Researcher: The target is the thiamine biosynthesis protein ThiS from a Gemmatimonadota bacterium: MVSGNNKIEAMVNGETREIAKGLLVSELLESLELNPLLVVVELNEVIVSRERFSEIEICHGDKVELVHFVGGG

The starting antibody Fv, numbered sequentially along its heavy (H:) and light (L:) chains, is: VH: EVQLVESGGGLVKPGGSLRLSCAASGFTFSDSLMNWVRQAPGKGLEWVGRIDLKIYGYPTDYAAPVKGRFTISRDDSKNTLYLQMNSLKSEDTAVYYCTTHIRRYGNKYEGGYWGQGTLVTVSS VL: QSVLTQPPSVSGAPGQRVTISCTGSSSISISRYEVYWYQQLPGTAPKLIIYGDDKRQSGVPDRFSASKSGPSASLAITGLQAEDEADYYCQSIDISGIIQMVFGTGTKVTVL

In silico complex, binder last:
């Protein structure tokens, strides 16, 4: 129940995660070791354009859907 | 069943043009990141170019030897990838493959498909 | 165009172990990016066998394994069999400028 003032909860691919307050989309991707040019991010049912990854903060209660493309096939 | 089927290859003289098609079925083509990869006879694999998703406005990138001469496009309503090849040179002689990146959501995987290839021969 | 360097060929008798190296250059660093391995049987399209540096694709026997250490990656085939005779390519992705797949020079595996 009690979390620090520096943490929030968001849903990432259907799983609740505790993340740092103020974390940007770009920083979430980096923490998951995902290449931002090979990922589609949907935040609260809206596709986030790649140039905005470093502008958009993830907030408490946000739903984040990530589709990752592997660098090969 | 998943298929990628390339077509449009053939014999062409230097300076000529060809348009290759890659017809896709059995998966959601519009969600796929697409590449063209070529292989000269007896040689290795060489990346030609890529095309991204409609949601990003179909960005493309090309290998240096083909930039300015080749154009990648896609028609998501026809599940078809295209390669327009202009100003062809003998060094463009190769089998041309279309292929997809593996697409992943959590533990679900799709993609990593390759077509059988279509041969382009540039010779006088 | 950037390439990854592989030996042109390696050979081994049935049952033996062979390894194939894959190294980057000053223009591409595979230490930061995942390495993929492909098998190409004669007259066929390439087939992905290893992804994510060391993970076998579904249906690939466990005698195929891969690793990466710094600027170098390696594919190993143990218990070498006649059907393993093929060309093998490593591949990485370069995003330092345009987004591009970068293939290795290829290695022919011969079973003696």
């Amino acid at each position: 129940m009690v979390s620090g003032n520096n943490k929030i909860e968001a849903m990432v691919n259907g799983e609740t995660r505790e993340i740092a307050k103020g974390l940007l989309v770009s920083e979430l991707l980096e923490s998951l070791e995902l290449n931002p040019l090979l990922v589609v991010v949907e935040l609260n049912e809206v596709i986030v354009s790649r140039e905005r990854f470093s502008e958009i903060e993830i907030c408490h209660g946000d739903k984040v859907e990530l589709v990752h493309f592997v660098g090969g096939g | 069943e998943v298929q990628l089927v390339e077509s449009g290859g053939g014999l062409v003289k230097p300076g000529g043009s060809l348009r290759l098609s890659c017809a896709a079925s059995g998966f959601t083509f519009s969600d796929s990141l697409m590449n063209w990869v070529r292989q000269a006879p007896g040689k290795g694999l060489e990346w030609v170019g890529r095309i991204d998703l409609k949601i990003y406005g179909y960005p493309t990138d090309y290998a240096a030897p083909v930039k300015g001469r080749f154009t990648i496009s896609r028609d998501d309503s026809k599940n078809t990838l295209y390669l327009q090849m202009n100003s062809l040179k003998s060094e463009d002689t190769a089998v041309y493959y279309c292929t997809t990146h593996i697409r992943r959501y959590g533990n679900k995987y799709e993609g990593g498909y390759w077509g059988q290839g279509t041969l382009v021969t540039v010779s006088s | 165009q950037s390439v990854l360097t592989q030996p042109p060929s390696v050979s081994g008798a049935p049952g033996q172990r062979v390894t194939i190296s894959c190294t980057g250059s000053s223009s591409i660093s595979i230490s930061r990016y995942e390495v993929y391995w492909y098998q190409q049987l004669p007259g066929t399209a390439p087939k992905l066998i290893i992804y994510g540096d060391d993970k076998r694709q579904s249906g690939v026997p466990d005698r195929f394994s891969a690793s990466k250490s710094g600027p170098s990656a390696s594919l190993a085939i143990t218990g070498l069999q006649a059907e393993d005779e093929a060309d093998y390519y490593c591949q990485s992705i370069d995003i330092s400028g345009i987004i591009q797949m970068v293939f290795g020079t290829g290695t022919k595996v011969t079973v003696l």

Modeller: Every structure and binding outcome here is computed rather than measured.

Researcher: What do H:L33V in CDR-H1 and H:H101W in CDR-H3 do together?

Modeller: The candidate is predicted to bind about as well as the parent, which stays. Valine keeps leucine's contact with the target's F69. Tryptophan covers F69, V70 and G71 but gives up histidine's hydrogen bond to the V70 backbone.

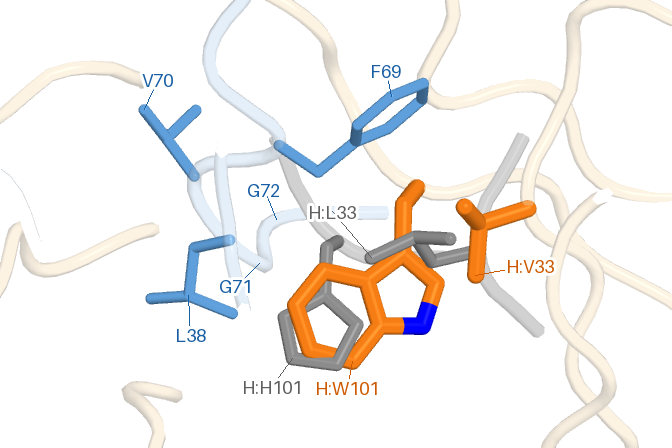
H:H101W and H:L33V near F69, V70 and G71, with old side chains gray, new ones orange and target residues blue. Throughout, dashed lines are the polar contacts of just the one model drawn; the discussion ignores those that don't recur across predictions.

Researcher: And H:L33Y with H:Y56R in CDR-H2?

Modeller: That pair is predicted to bind far worse, with no reliable placement on the target. Tyrosine may crowd F69, while arginine puts a positive charge where H:Y56 lay against the target's V40 and R50. Either could be responsible.

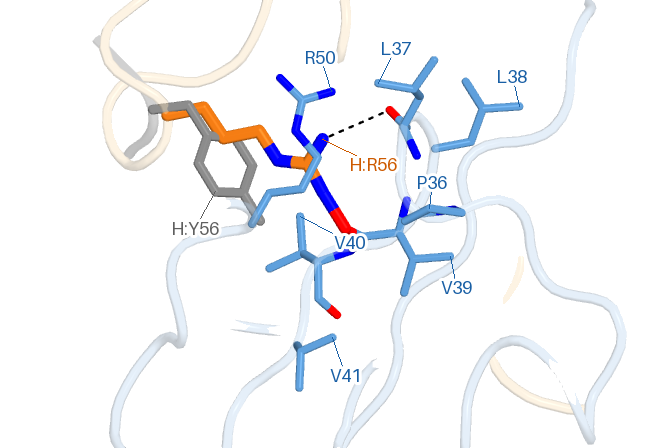
H:Y56R with the target's V40 and R50.

Researcher: What about H:H101W alone?

Modeller: It is predicted to bind worse. The larger ring reaches the target's L38, but loses G71 and the hydrogen bond to V70. L:Y36 also loses its bond to the G71 backbone, so the added bulk may unsettle the target's glycine-rich C-terminal tail.

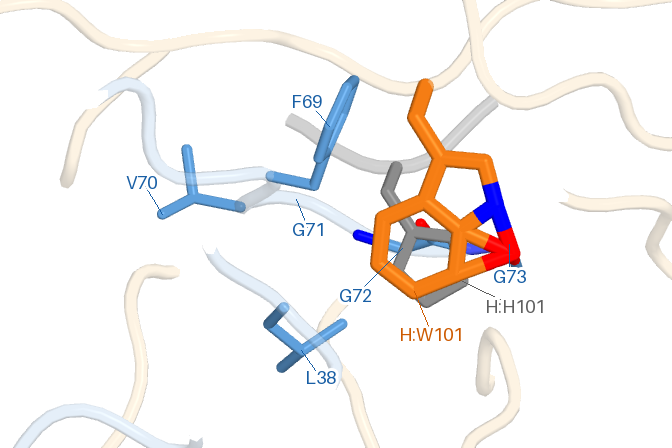
H:H101W with the target's L38, F69, V70 and G71.

Researcher: How does L:I93M in CDR-L3 fare?

Modeller: The prediction is for worse binding. Isoleucine touches the target's L38 and G71, whereas methionine keeps only G71. A branched side chain may fill this spot better than a flexible, linear one.

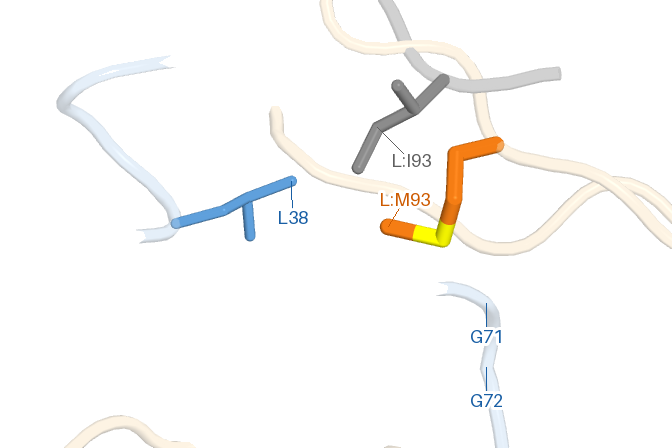
L:I93M with the target's L38, G71 and G72.

Researcher: What happens with H:R104D in CDR-H3?

Modeller: This candidate is predicted to bind far worse, and its position is uncertain. H:R104 pairs backbone to backbone with the target's H68. Aspartate could in principle do the same, so that contact does not explain the loss, though the reversed charge might.

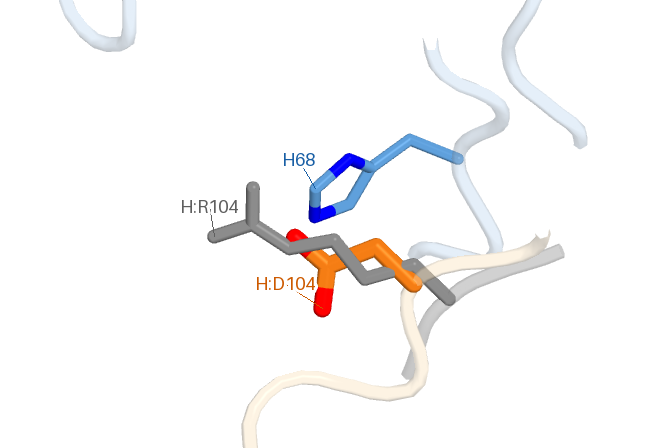
H:R104D with the target's H68.

Researcher: And H:G106D, further along that loop?

Modeller: It too is predicted to bind far worse, without a dependable model of the complex. Glycine only grazes the target's N13. The loop may need its flexibility, or may have no room for a charged side chain.

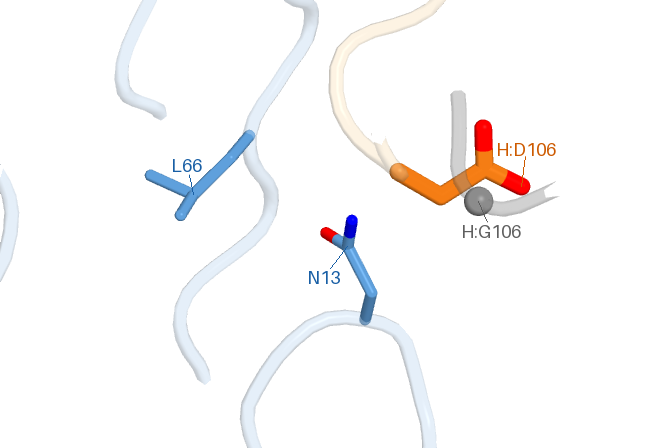
H:G106D laid onto the parent's pose, near the target's N13 and L66.

Researcher: Suppose H:H101W comes with its neighbour H:I102L?

Modeller: Together they are predicted to bind better, and become the parent. Tryptophan now spans the target's L38, F69, V70 and G71. Leucine retains the backbone hydrogen bonds to V70 and G72, while its packing shifts from G73 to G72. Since tryptophan alone fared worse, leucine seems to help accommodate it, although leucine is not tested by itself.

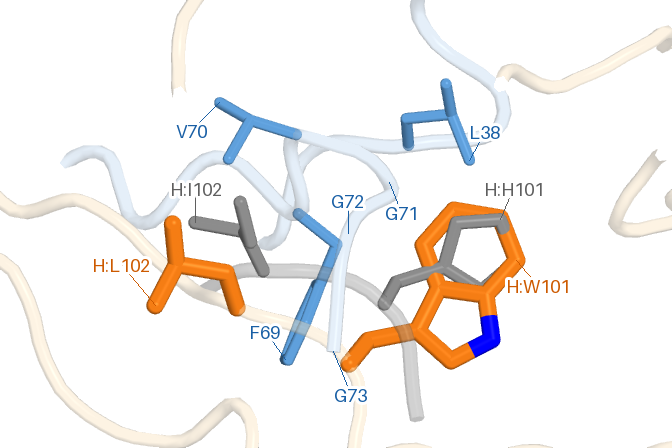
H:I102L and H:H101W with the target's L38 and F69 through G73.

Researcher: What about H:T100V and H:Y105R, both in CDR-H3?

Modeller: Binding is predicted to be far worse. Valine loses threonine's faint contact with the tail. Arginine forms a salt bridge to the target's E42, but gives up tyrosine's contact with N13 and hydrogen bond to E65. Hydrophobic contacts with L38, V40 and F69 are lost elsewhere, and neither mutation can be singled out.

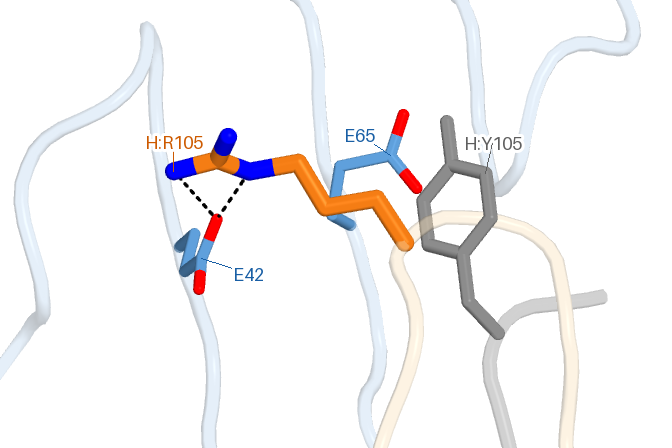
H:Y105R near the target's E42 and E65, with the old binder laid onto the new pose.

Researcher: And H:Y105R with L:Y36G in CDR-L1?

Modeller: This combination is predicted to bind worse. Arginine forms salt bridges to the target's E42 and E65, but glycine removes the ring that lay against G71 and G72 and hydrogen-bonded to the V70 backbone. The charge pairs apparently cannot make up for the two lost tyrosines.

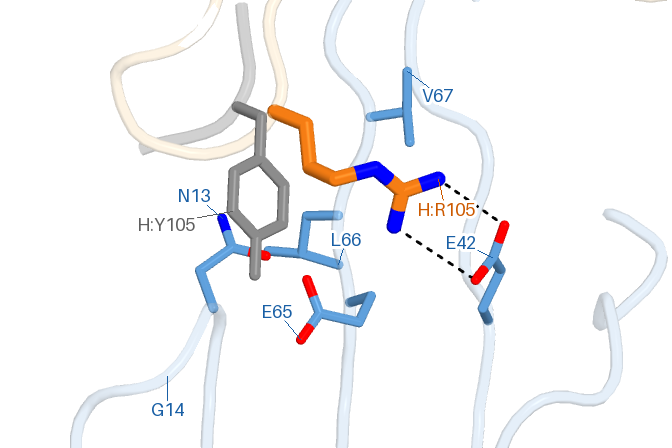
H:Y105R with the target's N13, E42, E65 and V67.

Researcher: What does L:Y36F do?

Modeller: It is predicted to bind better, and is carried forward. Phenylalanine loses the hydrogen bond to V70 but rests against V70, G71 and G72, while L:Q91 gains a bond to the G72 backbone. This suggests the ring matters more than its hydroxyl.

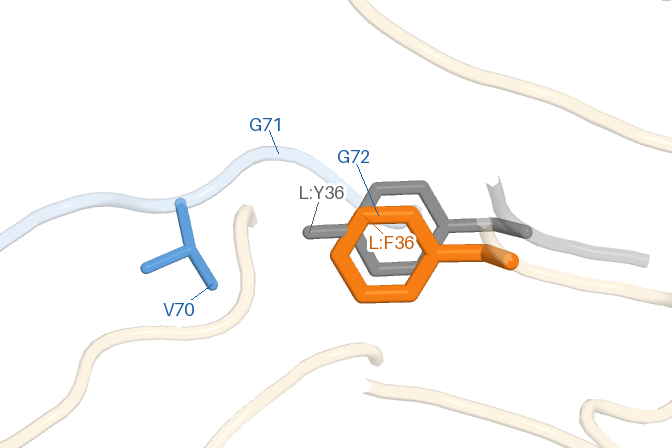
L:Y36F with the target's V70, G71 and G72.

Researcher: What about H:L33V on this parent?

Modeller: Predicted binding is essentially unchanged, so leucine stays. Both side chains touch the target's F69, and either modest aliphatic residue seems adequate.

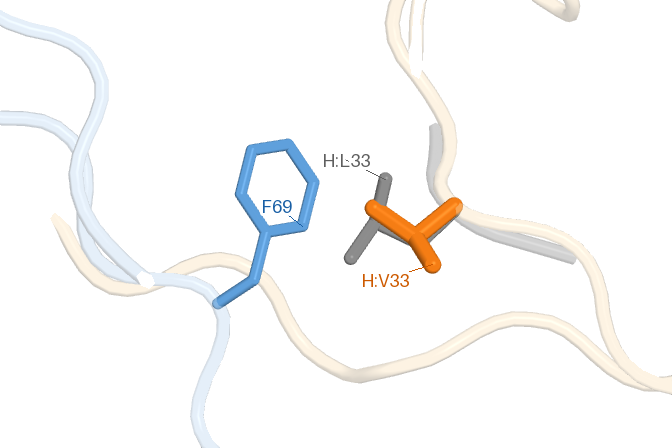
H:L33V with the target's F69.

Researcher: And L:E34G in CDR-L1 with L:M101Q in CDR-L3?

Modeller: They are predicted to bind about the same, and are not kept. Glycine gives up glutamate's contact with the target's V70. Glutamine trades methionine's contact with G73 for a hydrogen bond to the G72 backbone. Gains and losses may simply cancel.

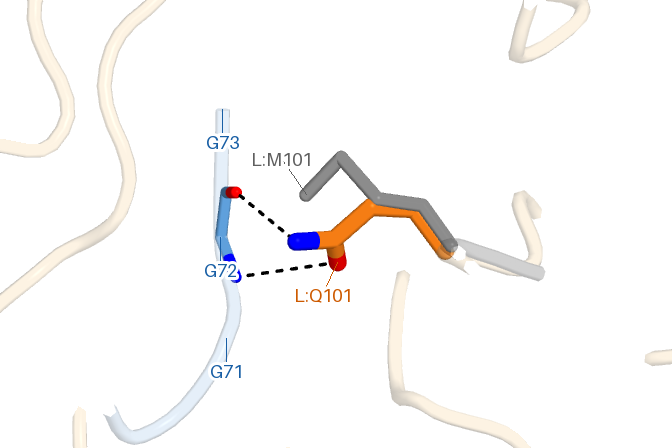
L:M101Q with the target's G71, G72 and G73.

Researcher: How does H:G106Y fare?

Modeller: The candidate is predicted to bind worse. Where glycine just brushed N13, tyrosine reaches the target's E15 and hydrogen-bonds to it. That new contact does not explain the decline; a cost to the loop's shape could.

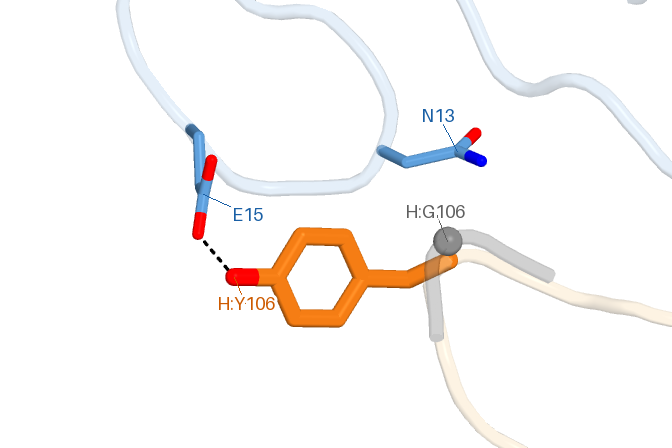
H:G106Y with the target's N13 and E15.

Researcher: What about H:Y56W with L:I93L?

Modeller: The pair is predicted to bind better and becomes the parent. Tryptophan drops tyrosine's hydrogen bond to the V39 backbone but stays against V40 and R50, where a broader ring may suit both valine and arginine. L:L93, like the isoleucine in this parent, only skims L38 and V70. The contacts do not reveal which mutation helps.

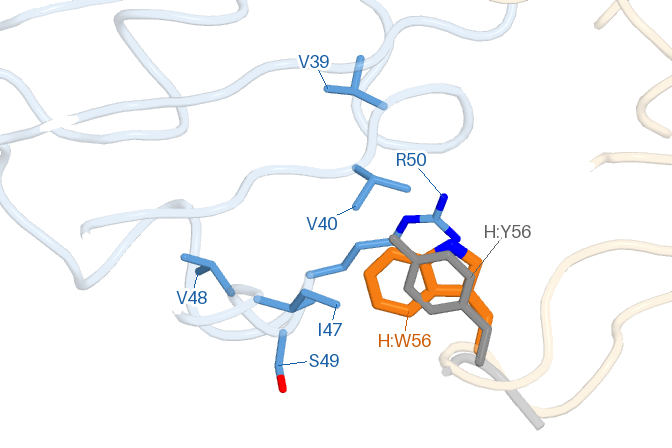
H:Y56W with the target's V39, V40 and R50.

Researcher: And H:G106I?

Modeller: Worse binding is predicted. Isoleucine makes fuller contact with the target's N13, but H:N35 and L:Q91 lose hydrogen bonds to the tail. With charged, aromatic and aliphatic replacements all faring poorly, the loop probably depends on glycine's small size or backbone freedom.

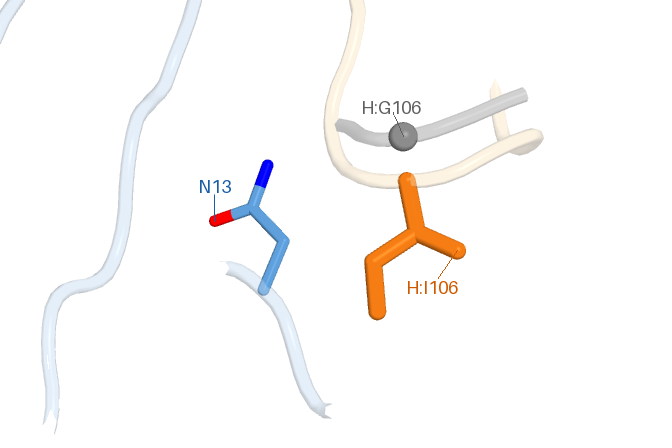
H:G106I with the target's N13.

Researcher: Which design comes out best overall?

Modeller: The one carrying H:Y56W, H:H101W, H:I102L, L:Y36F and L:I93L. It is predicted to bind far better than the start, with a confidently modelled interface: VH: EVQLVESGGGLVKPGGSLRLSCAASGFTFSDSLMNWVRQAPGKGLEWVGRIDLKIWGYPTDYAAPVKGRFTISRDDSKNTLYLQMNSLKSEDTAVYYCTTWLRRYGNKYEGGYWGQGTLVTVSS VL: QSVLTQPPSVSGAPGQRVTISCTGSSSISISRYEVFWYQQLPGTAPKLIIYGDDKRQSGVPDRFSASKSGPSASLAITGLQAEDEADYYCQSLDISGIIQMVFGTGTKVTVL

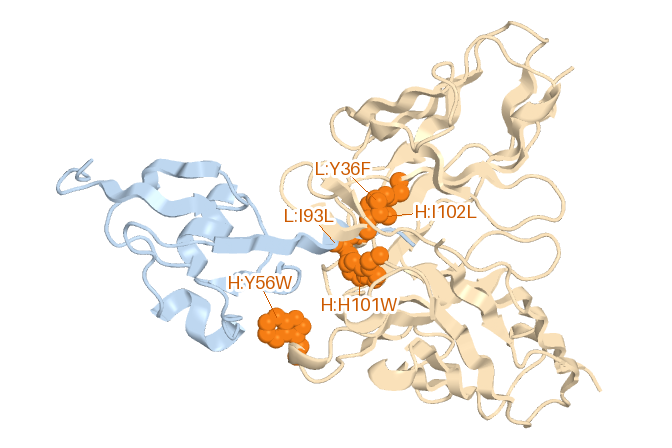
The final complex, with the target pale blue, the binder pale orange and the side chains that differ from the start as orange spheres.

Researcher: So what does this target want from a binder?

Modeller: The predictions favor enclosing its tail, H68 through G73, with backbone pairing and hydrophobic walls. H:R104 and H:L102 supply the pairing, while H:W101, helped by that leucine, and L:F36 supply aromatic surfaces. H:N35, L:Y38 and L:Q91 hydrogen-bond to the backbone of the terminal glycines.

Around the tail, they favor leucine or valine at H:33 against F69, an aromatic at H:56 against V40 and R50, a branched aliphatic at L:93, and tyrosine at H:105 against N13 and E65.

They disfavor replacing H:G106, aspartate at H:104, methionine at L:93, and H:W101 as a lone mutation. H:L33Y, H:Y56R, H:T100V, H:Y105R and L:Y36G also merit caution, though they are seen only in pairs. A new salt bridge or hydrogen bond is not enough by itself to improve predicted binding.